Side-chain swaps in a nanobody against a Nocardioides CdiI immunity protein

The surface covered by the nanobody was a patch of helices and adjoining loops on a CdiI immunity protein domain-containing protein from Nocardioides. It included a short polar loop bearing histidine, glutamine and aspartate, flanked by helices that exposed alanine, tyrosine, leucine and valine. All structures and outcomes here were computed rather than measured, so every effect on binding is a prediction.

Target sequence: METRALRHFMGAYLHQDFDLVGSVEDNLALFVRQSPALAAALSDEVADLLAHPFTDGELERLLDEMGCEASPPVGKTYRDWLTQIADRVRRTTA

Starting nanobody: QVQLVESGGGLVQAGGSLRLSCAASGSIFSLNSMGWYRQAPGKQRELVATIIYGVVTVYADSVKGRFTISRDNAKNTVYLQMNSLKPEDTAVYYCRHRDYYPGYSDDYWGQGTQVTVSS

Computed backbone of the complex, before any changes:
Amino acid sequence: METRALRHFMGAYLHQDFDLVGSVEDNLALFVRQSPALAAALSDEVADLLAHPFTDGELERLLDEMGCEASPPVGKTYRDWLTQIADRVRRTTA
Amino acid sequence: QVQLVESGGGLVQAGGSLRLSCAASGSIFSLNSMGWYRQAPGKQRELVATIIYGVVTVYADSVKGRFTISRDNAKNTVYLQMNSLKPEDTAVYYCRHRDYYPGYSDDYWGQGTQVTVSS
Repeated sequence: METRALRHFMGAYLHQDFDLVGSVEDNLALFVRQSPALAAALSDEVADLLAHPFTDGELERLLDEMGCEASPPVGKTYRDWLTQIADRVRRTTA
Repeated sequence: QVQLVESGGGLVQAGGSLRLSCAASGSIFSLNSMGWYRQAPGKQRELVATIIYGVVTVYADSVKGRFTISRDNAKNTVYLQMNSLKPEDTAVYYCRHRDYYPGYSDDYWGQGTQVTVSS
């Protein structure tokens, strides 16, 4: 399972200072602008990750291990949140 | 490891100007932030201004329009132009450099430089 783009986004953009840039969406837009080839792989990596039967708690731990300091909006699961991120990347790299 | 060299602090009259500089050297990762925090006596250290990834500028509300942060990416040097200084800007100003690696980050602080604004 390839996670290079996912690890880069989670660790190098969604770090403990991510909210100085803005929202998760603002950080995603910056990642796409700065590393377009790597960002283009993100949606496929998320799709592959979500094809596994990970629980929400397992997804949380995986992203935390990648260095993610952001969390889903209230009422959304990690699975929903990752799906939204992948959808947004797909729209911005189409 | 990263070393930070700060300069430019001092005593200045209210309404005056100062320019701070901070040069980073050593093993610097391409995804980083550099900027300035300040701490007045008896207060917590607070963000003043920072540049994230060499491109995104962030300012505290209290300094917007008066302070300008800039960066020479080739020299890994950040500058803080402080205009229209007020007595409430009196503090020790610390350079901060953070490297953001996939999976972890490093955090470096300068020794601090005193800025004193007299009325």

Residues are numbered sequentially along each chain, not by an antibody scheme. Each step made one swap in the template, meaning the best design up to that point, which was initially the starting nanobody.

Step 1 was G103Y in CDR3, where the binder's Gly103 made a backbone-to-backbone hydrogen bond with target Met66. The variant was predicted to bind more weakly than the template and was dropped. It could not be placed reliably on the target. Glycine permits backbone angles and close approaches that other residues resist, and the loop may have needed that freedom.

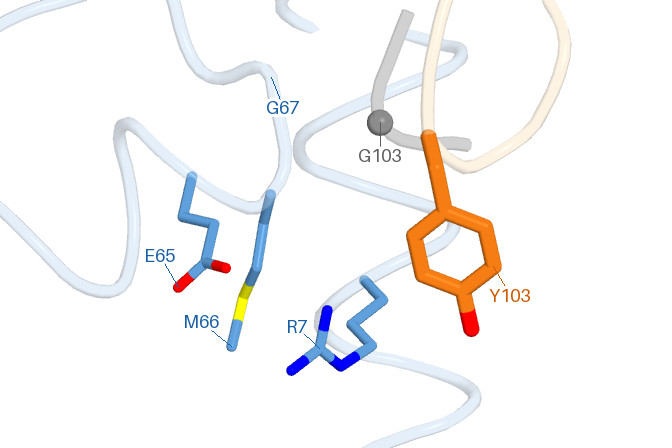
G103Y, with the old side chain in gray, the new one in orange, and target Arg7, Glu65, Met66 and Gly67 in blue. The close-ups each come from a single predicted structure, whose polar contacts are dashed; the text goes by what most predictions agree on, which may be fewer bonds.

Step 2, I52P, replaced a CDR2 isoleucine that rested against target Leu20 and Val21. With the template as the baseline, the swap lowered predicted affinity, so isoleucine stayed. No dependable binding arrangement emerged. Proline probably covered the hydrophobic pair less well, and it may also have strained the backbone.

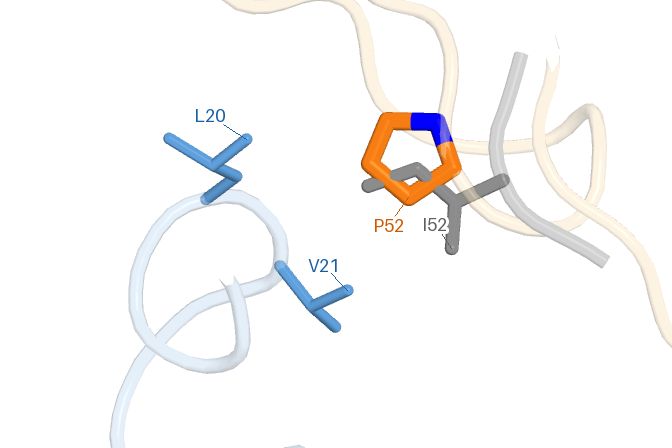
I52P beside target Leu20 and Val21.

Step 3, I52F, changed the same isoleucine next to target Leu20 and Val21. The predicted binding outlook was strongly positive, and the variant became the template. Phe52 kept both contacts and also reached target His15 and Asp17. Elsewhere, binder Leu31 traded target Tyr13 for Ala12, binder Pro102 traded target His8 for Arg7, and binder Ser105 gained a hydrogen bond to target Gln16. The broad ring likely filled the space between the hydrophobic pair and the polar loop more completely.

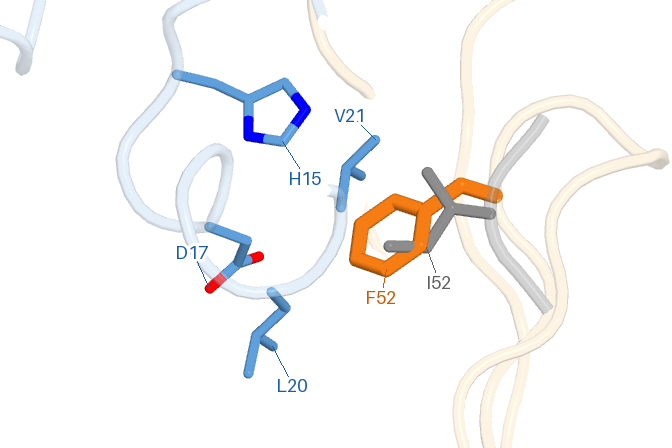
I52F with target His15, Asp17, Leu20 and Val21.

Step 4 was P102Q, at a CDR3 proline lying against target Arg7. The swap rendered the binder less potent in predicted binding and was not kept. Gln102 only grazed target Arg7 and Met66, while binder Leu31 lost its packing against target His8 and Ala12. Proline's rigidity may have helped seat both its own loop and CDR1.

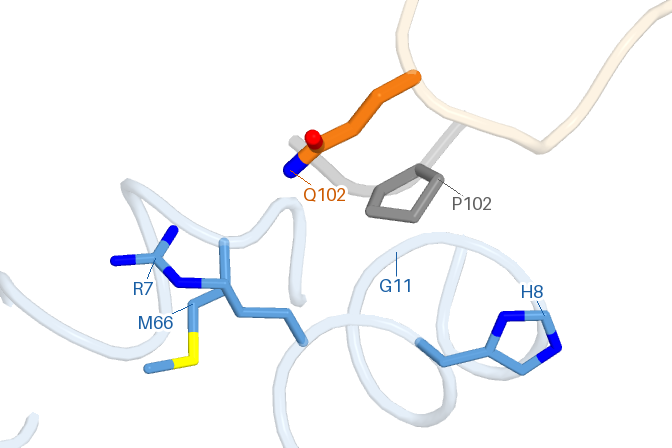
P102Q near target Arg7, His8, Gly11 and Met66.

Step 5, R98W, replaced a CDR3 arginine that touched target Gln16 and formed a salt bridge with target Asp17. The binder's modelled hold was far weaker, and the template stood. The variant's position on the target was uncertain. Tryptophan is bulky and uncharged, so it presumably made a poor partner for the aspartate.

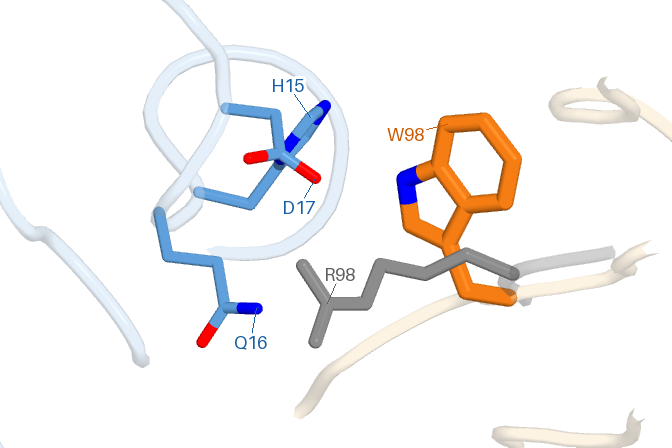
R98W with target His15, Gln16 and Asp17.

Step 6 was Y100L in CDR3. The binder's Tyr100 lay against target Ala12, His15 and Asp17 and hydrogen-bonded to that aspartate. The computed verdict was a severely impaired binder, and tyrosine was retained. No trustworthy complex resulted. Leucine offers neither a flat ring nor a hydroxyl, which suggested that hydrophobicity alone was insufficient here.

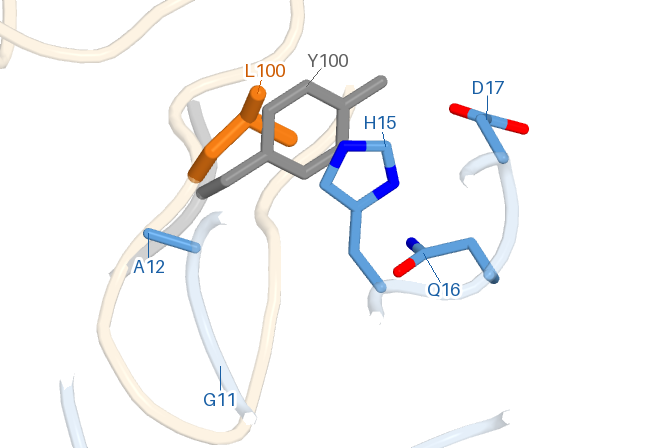
Y100L overlaid on the template's pose, with target Ala12, His15, Gln16 and Asp17.

Step 7, R98H, returned to the arginine that contacted target Gln16 and paired with Asp17. Predicted binding was far weaker than in the template, and the swap was discarded. His98 merely brushed Gln16. Binder Arg96 took up a salt bridge with Asp17 and binder Val58 settled against target Leu20, but these did not compensate. Histidine, shorter and mostly neutral, probably lacked the reach and charge useful at position 98.

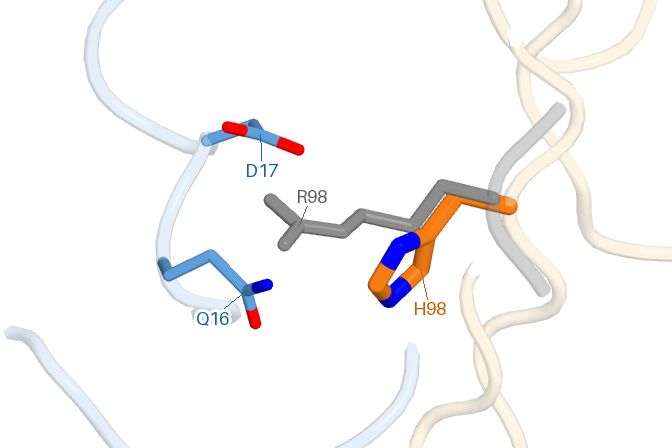
R98H beside target Gln16 and Asp17.

Step 8 was Y53F in CDR2. The binder's Tyr53 contacted target Tyr13, Leu30 and Gln34, and hydrogen-bonded to target His15 and the Ala12 backbone. Relative to the template, the swap sharply lowered predicted affinity and was set aside. The variant had no well-defined placement. Since only the hydroxyl had been removed, a large ring in this spot seemed to depend on polar anchoring.

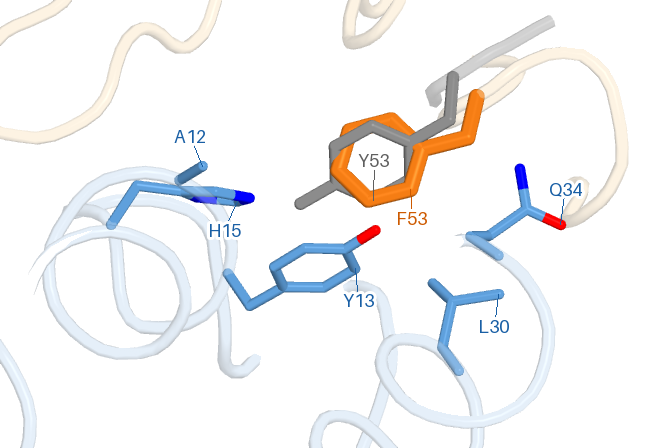
Y53F among target Ala12, Tyr13, His15, Leu30 and Gln34.

Step 9, L31W, changed the CDR1 leucine that sat against target His8 and Ala12. The predicted outlook for binding was strongly negative, so leucine remained. New contacts could not be assigned with confidence. The indole may have been too large to fit against this helix.

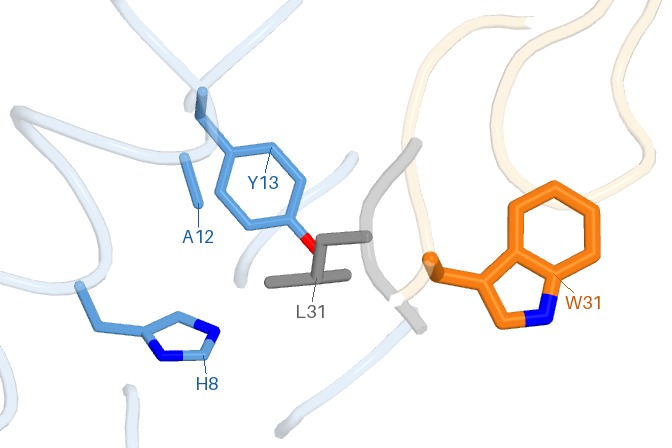
L31W overlaid on the template's pose, with target His8, Ala12 and Tyr13.

Step 10 was V58M, at a CDR2 valine in only light contact with target Leu20. The swap left the binder less potent in modelled binding and was not carried forward. Met58 did pack against Leu20, so the contacts did not explain the loss. One possibility was the cost of ordering a long, flexible side chain.

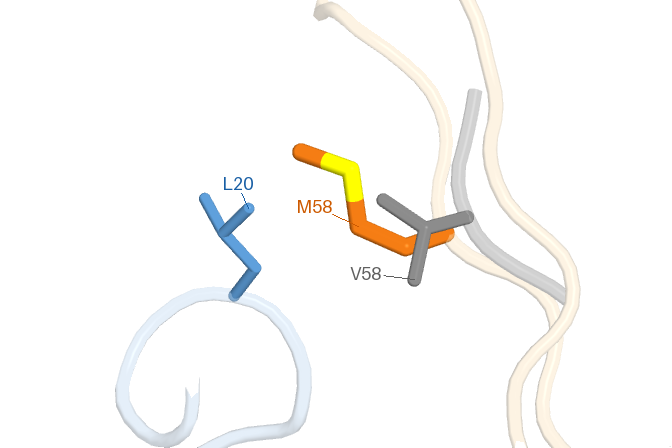
V58M next to target Leu20.

Step 11, Y100D, replaced the tyrosine that covered target Ala12 and His15 and hydrogen-bonded to Asp17. The binder's predicted hold was much weaker, and the template was unchanged. No credible docking was obtained. Besides removing the ring, the swap likely brought a negative charge close to that of Asp17.

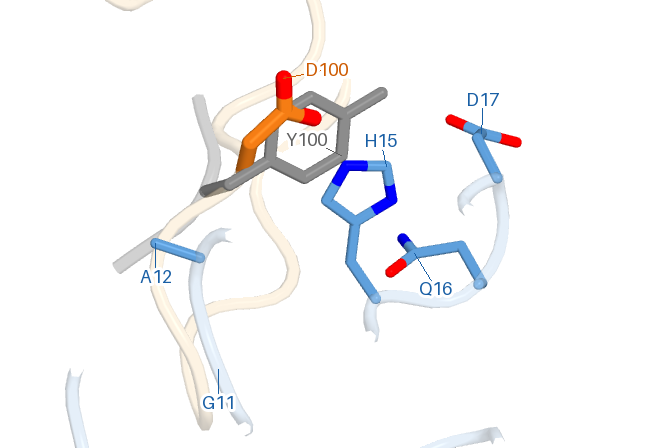
Y100D superimposed on the template's pose, with target Ala12, His15, Gln16 and Asp17.

Step 12 was P102D, at the proline resting on target Arg7. The predicted verdict was an impaired binder, and proline stayed. Asp102 formed a hydrogen bond with target His8, but binder Leu31 came away from target His8 and Ala12, as it had with glutamine. The new bond apparently did not repay the loss of packing and loop stiffness.

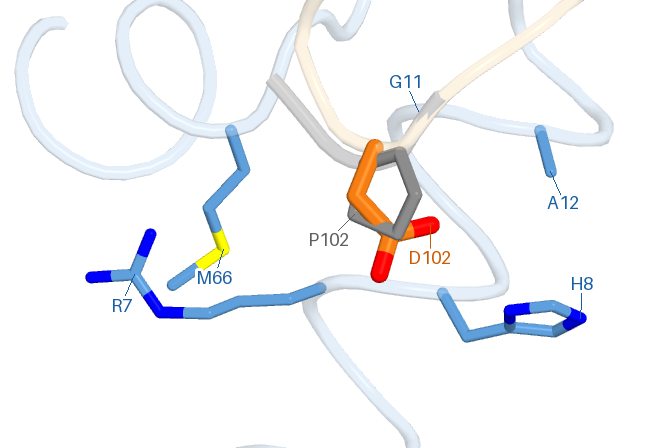
P102D with target Arg7, His8, Gly11, Ala12 and Met66.

Step 13, Y100T, revisited the tyrosine set against target Ala12, His15 and Asp17. Computed binding was far weaker than in the template, and the variant was dropped. Its bound geometry was unresolved. Threonine has a hydroxyl but is probably too short to present it where tyrosine did. Together with leucine and aspartate, it pointed to a need for tyrosine's size and shape.

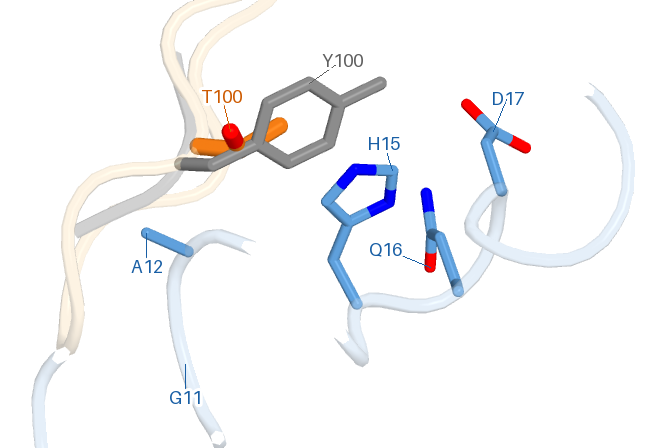
Y100T near target Gly11, Ala12, His15, Gln16 and Asp17.

Step 14 was V56T, at a CDR2 valine nestled against target Leu30. Compared with the template, the swap reduced expected affinity and was not adopted. Thr56 scarcely reached Leu30. Binder Pro102 gained contact with target His8, while binder Leu31 lost target Ala12. Threonine nearly matches valine in shape, so the likely cost was putting a hydroxyl against a nonpolar neighbor.

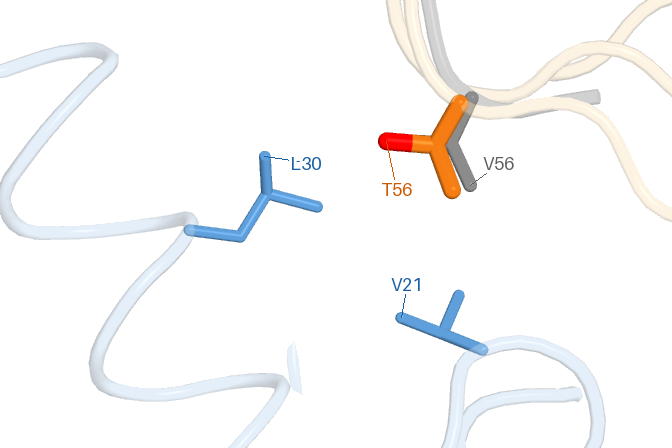
V56T beside target Val21 and Leu30.

Step 15, P102Y, again changed the proline touching target Arg7. The modelled binding outlook was strongly negative, and the template stood. The variant found no convincing seat on the target. Tyrosine may have added crowding to the loss of rigidity suspected with glutamine and aspartate.

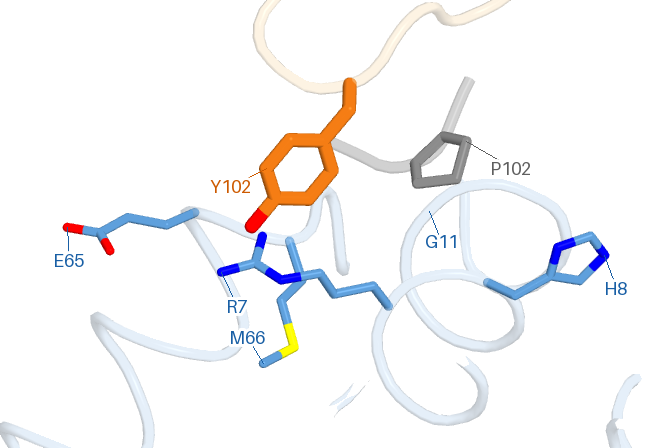
P102Y laid over the template's pose, with target Arg7, His8, Gly11, Glu65 and Met66.

Step 16 was F52K, at the phenylalanine spanning target His15, Asp17, Leu20 and Val21. It made the binder far less potent in predicted binding, so phenylalanine was kept. No reliable interface could be read. Although lysine might in principle pair with Asp17, a thin, charged chain was probably a poor cover for Leu20 and Val21.

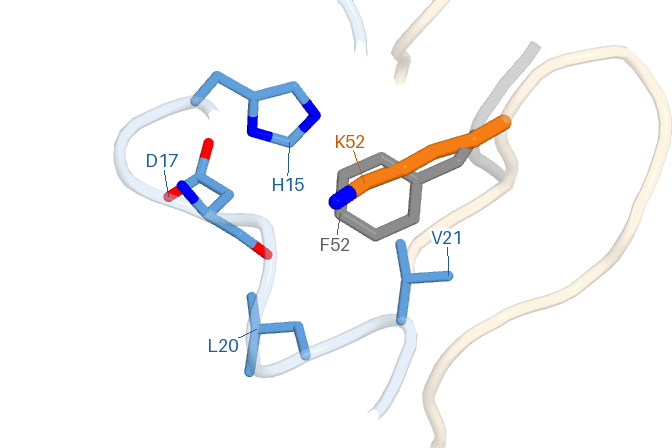
F52K overlaid on the template's pose, with target His15, Asp17, Leu20 and Val21.

Step 17, Y53V, replaced the tyrosine that touched target Tyr13, Leu30 and Gln34 and hydrogen-bonded to Ala12 and His15. The binder's computed hold was far weaker, and the swap was discarded. Where the variant would sit was unclear. Valine presumably gave up the tyrosine's reach and hydrogen bonds with little in return.

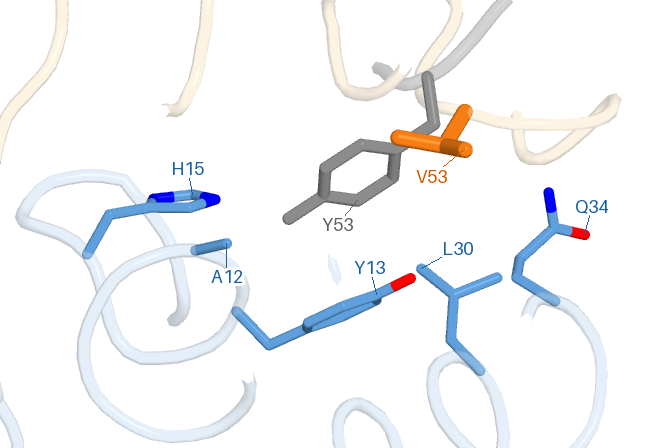
Y53V with target Ala12, Tyr13, His15, Leu30 and Gln34.

Step 18, Y53P, replaced that same tyrosine, with its hydrogen bonds to target Ala12 and His15 and its packing against Tyr13, Leu30 and Gln34. The predicted verdict was an improved binder, and I52F/Y53P became the template. The binder shifted on the target, with Pro53 lying directly against Ala12 and His15. Binder Val56 and Val58 gained contact with target Val21, and binder Leu31 exchanged target His8 for Gly11. Binder Arg98 and Tyr100 lost their packing against target Gln16 and Ala12, respectively. Unlike valine or phenylalanine, proline locks its own backbone, which may have shaped CDR2 for this different fit.

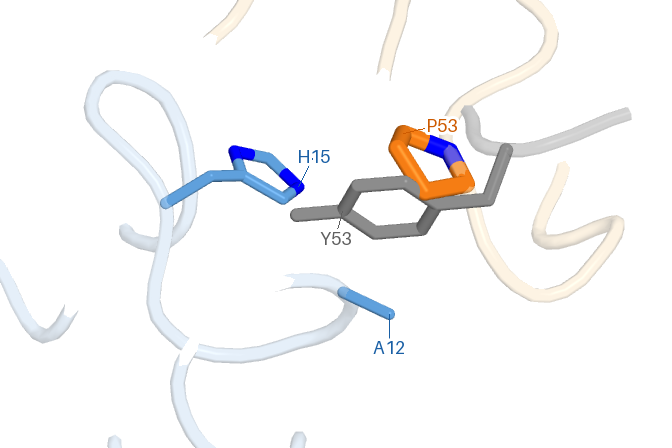
Y53P with the earlier binder laid onto the new pose, beside target Ala12 and His15.

Step 19 was G54M, at a CDR2 glycine whose backbone hydrogen-bonded to target Gln34. The variant was predicted to bind more strongly than the template and replaced it. Met54 kept the backbone bond and added packing against target His8 and Tyr13. Binder Arg96 gained a salt bridge with target Asp17, while binder Gly103 lost a backbone hydrogen bond to target Glu69. Methionine probably helped by covering surface that binder residues 31 and 53 had vacated in the previous step.

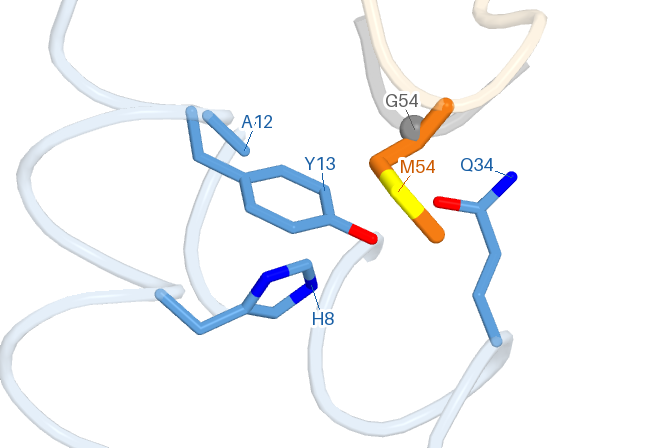
G54M with target His8, Ala12, Tyr13 and Gln34.

The best design overall was I52F/Y53P/G54M. It was predicted to bind far better than the starting nanobody, and its interface was modelled with confidence.

Final sequence: QVQLVESGGGLVQAGGSLRLSCAASGSIFSLNSMGWYRQAPGKQRELVATIFPMVVTVYADSVKGRFTISRDNAKNTVYLQMNSLKPEDTAVYYCRHRDYYPGYSDDYWGQGTQVTVSS

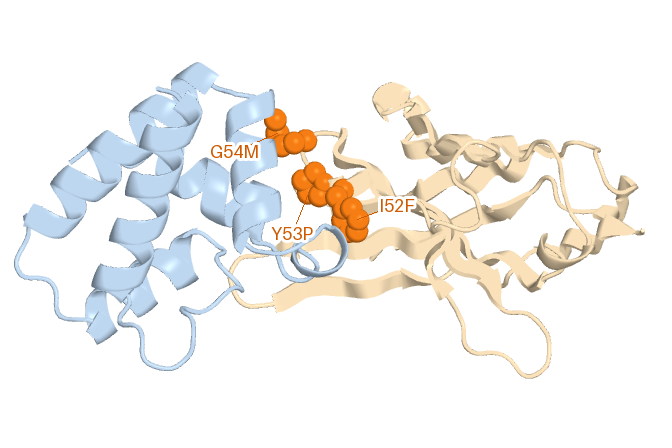
The whole final complex, with the target in pale blue, the binder in pale orange, and the side chains changed by I52F/Y53P/G54M as orange spheres.

The predictions favored a binder that met the target's His15, Gln16 and Asp17 loop with positive charge and hydrogen bonds from CDR3. In the final design, binder Arg96 and Arg98 paired with Asp17, and binder Tyr100 lay along the loop and hydrogen-bonded to the same aspartate. The backbones of binder Tyr101 and Tyr104 bonded to Gln16. Every tested replacement of Arg98 or Tyr100 carried a large predicted cost.

On the neighboring helices, the predictions favored well-fitted nonpolar side chains. That meant an aromatic ring at binder position 52 over target Leu20 and Val21, proline at 53 against target Ala12 and His15, and methionine at 54 against target His8 and Tyr13, though methionine was tried only alongside that proline. Leucine at binder position 31 and valines at 56 and 58 fared better than the alternatives tested.

The swaps to avoid in the binder, on these predictions, were large aromatics at 31, 102 or 103, polar replacements for Val56 or Pro102, proline or lysine at 52, phenylalanine or valine at 53, and methionine at 58. Overall, the models favored keeping the starting CDR3 chemistry around target Asp17 while fitting CDR2 closely to the hydrophobic surface beside it.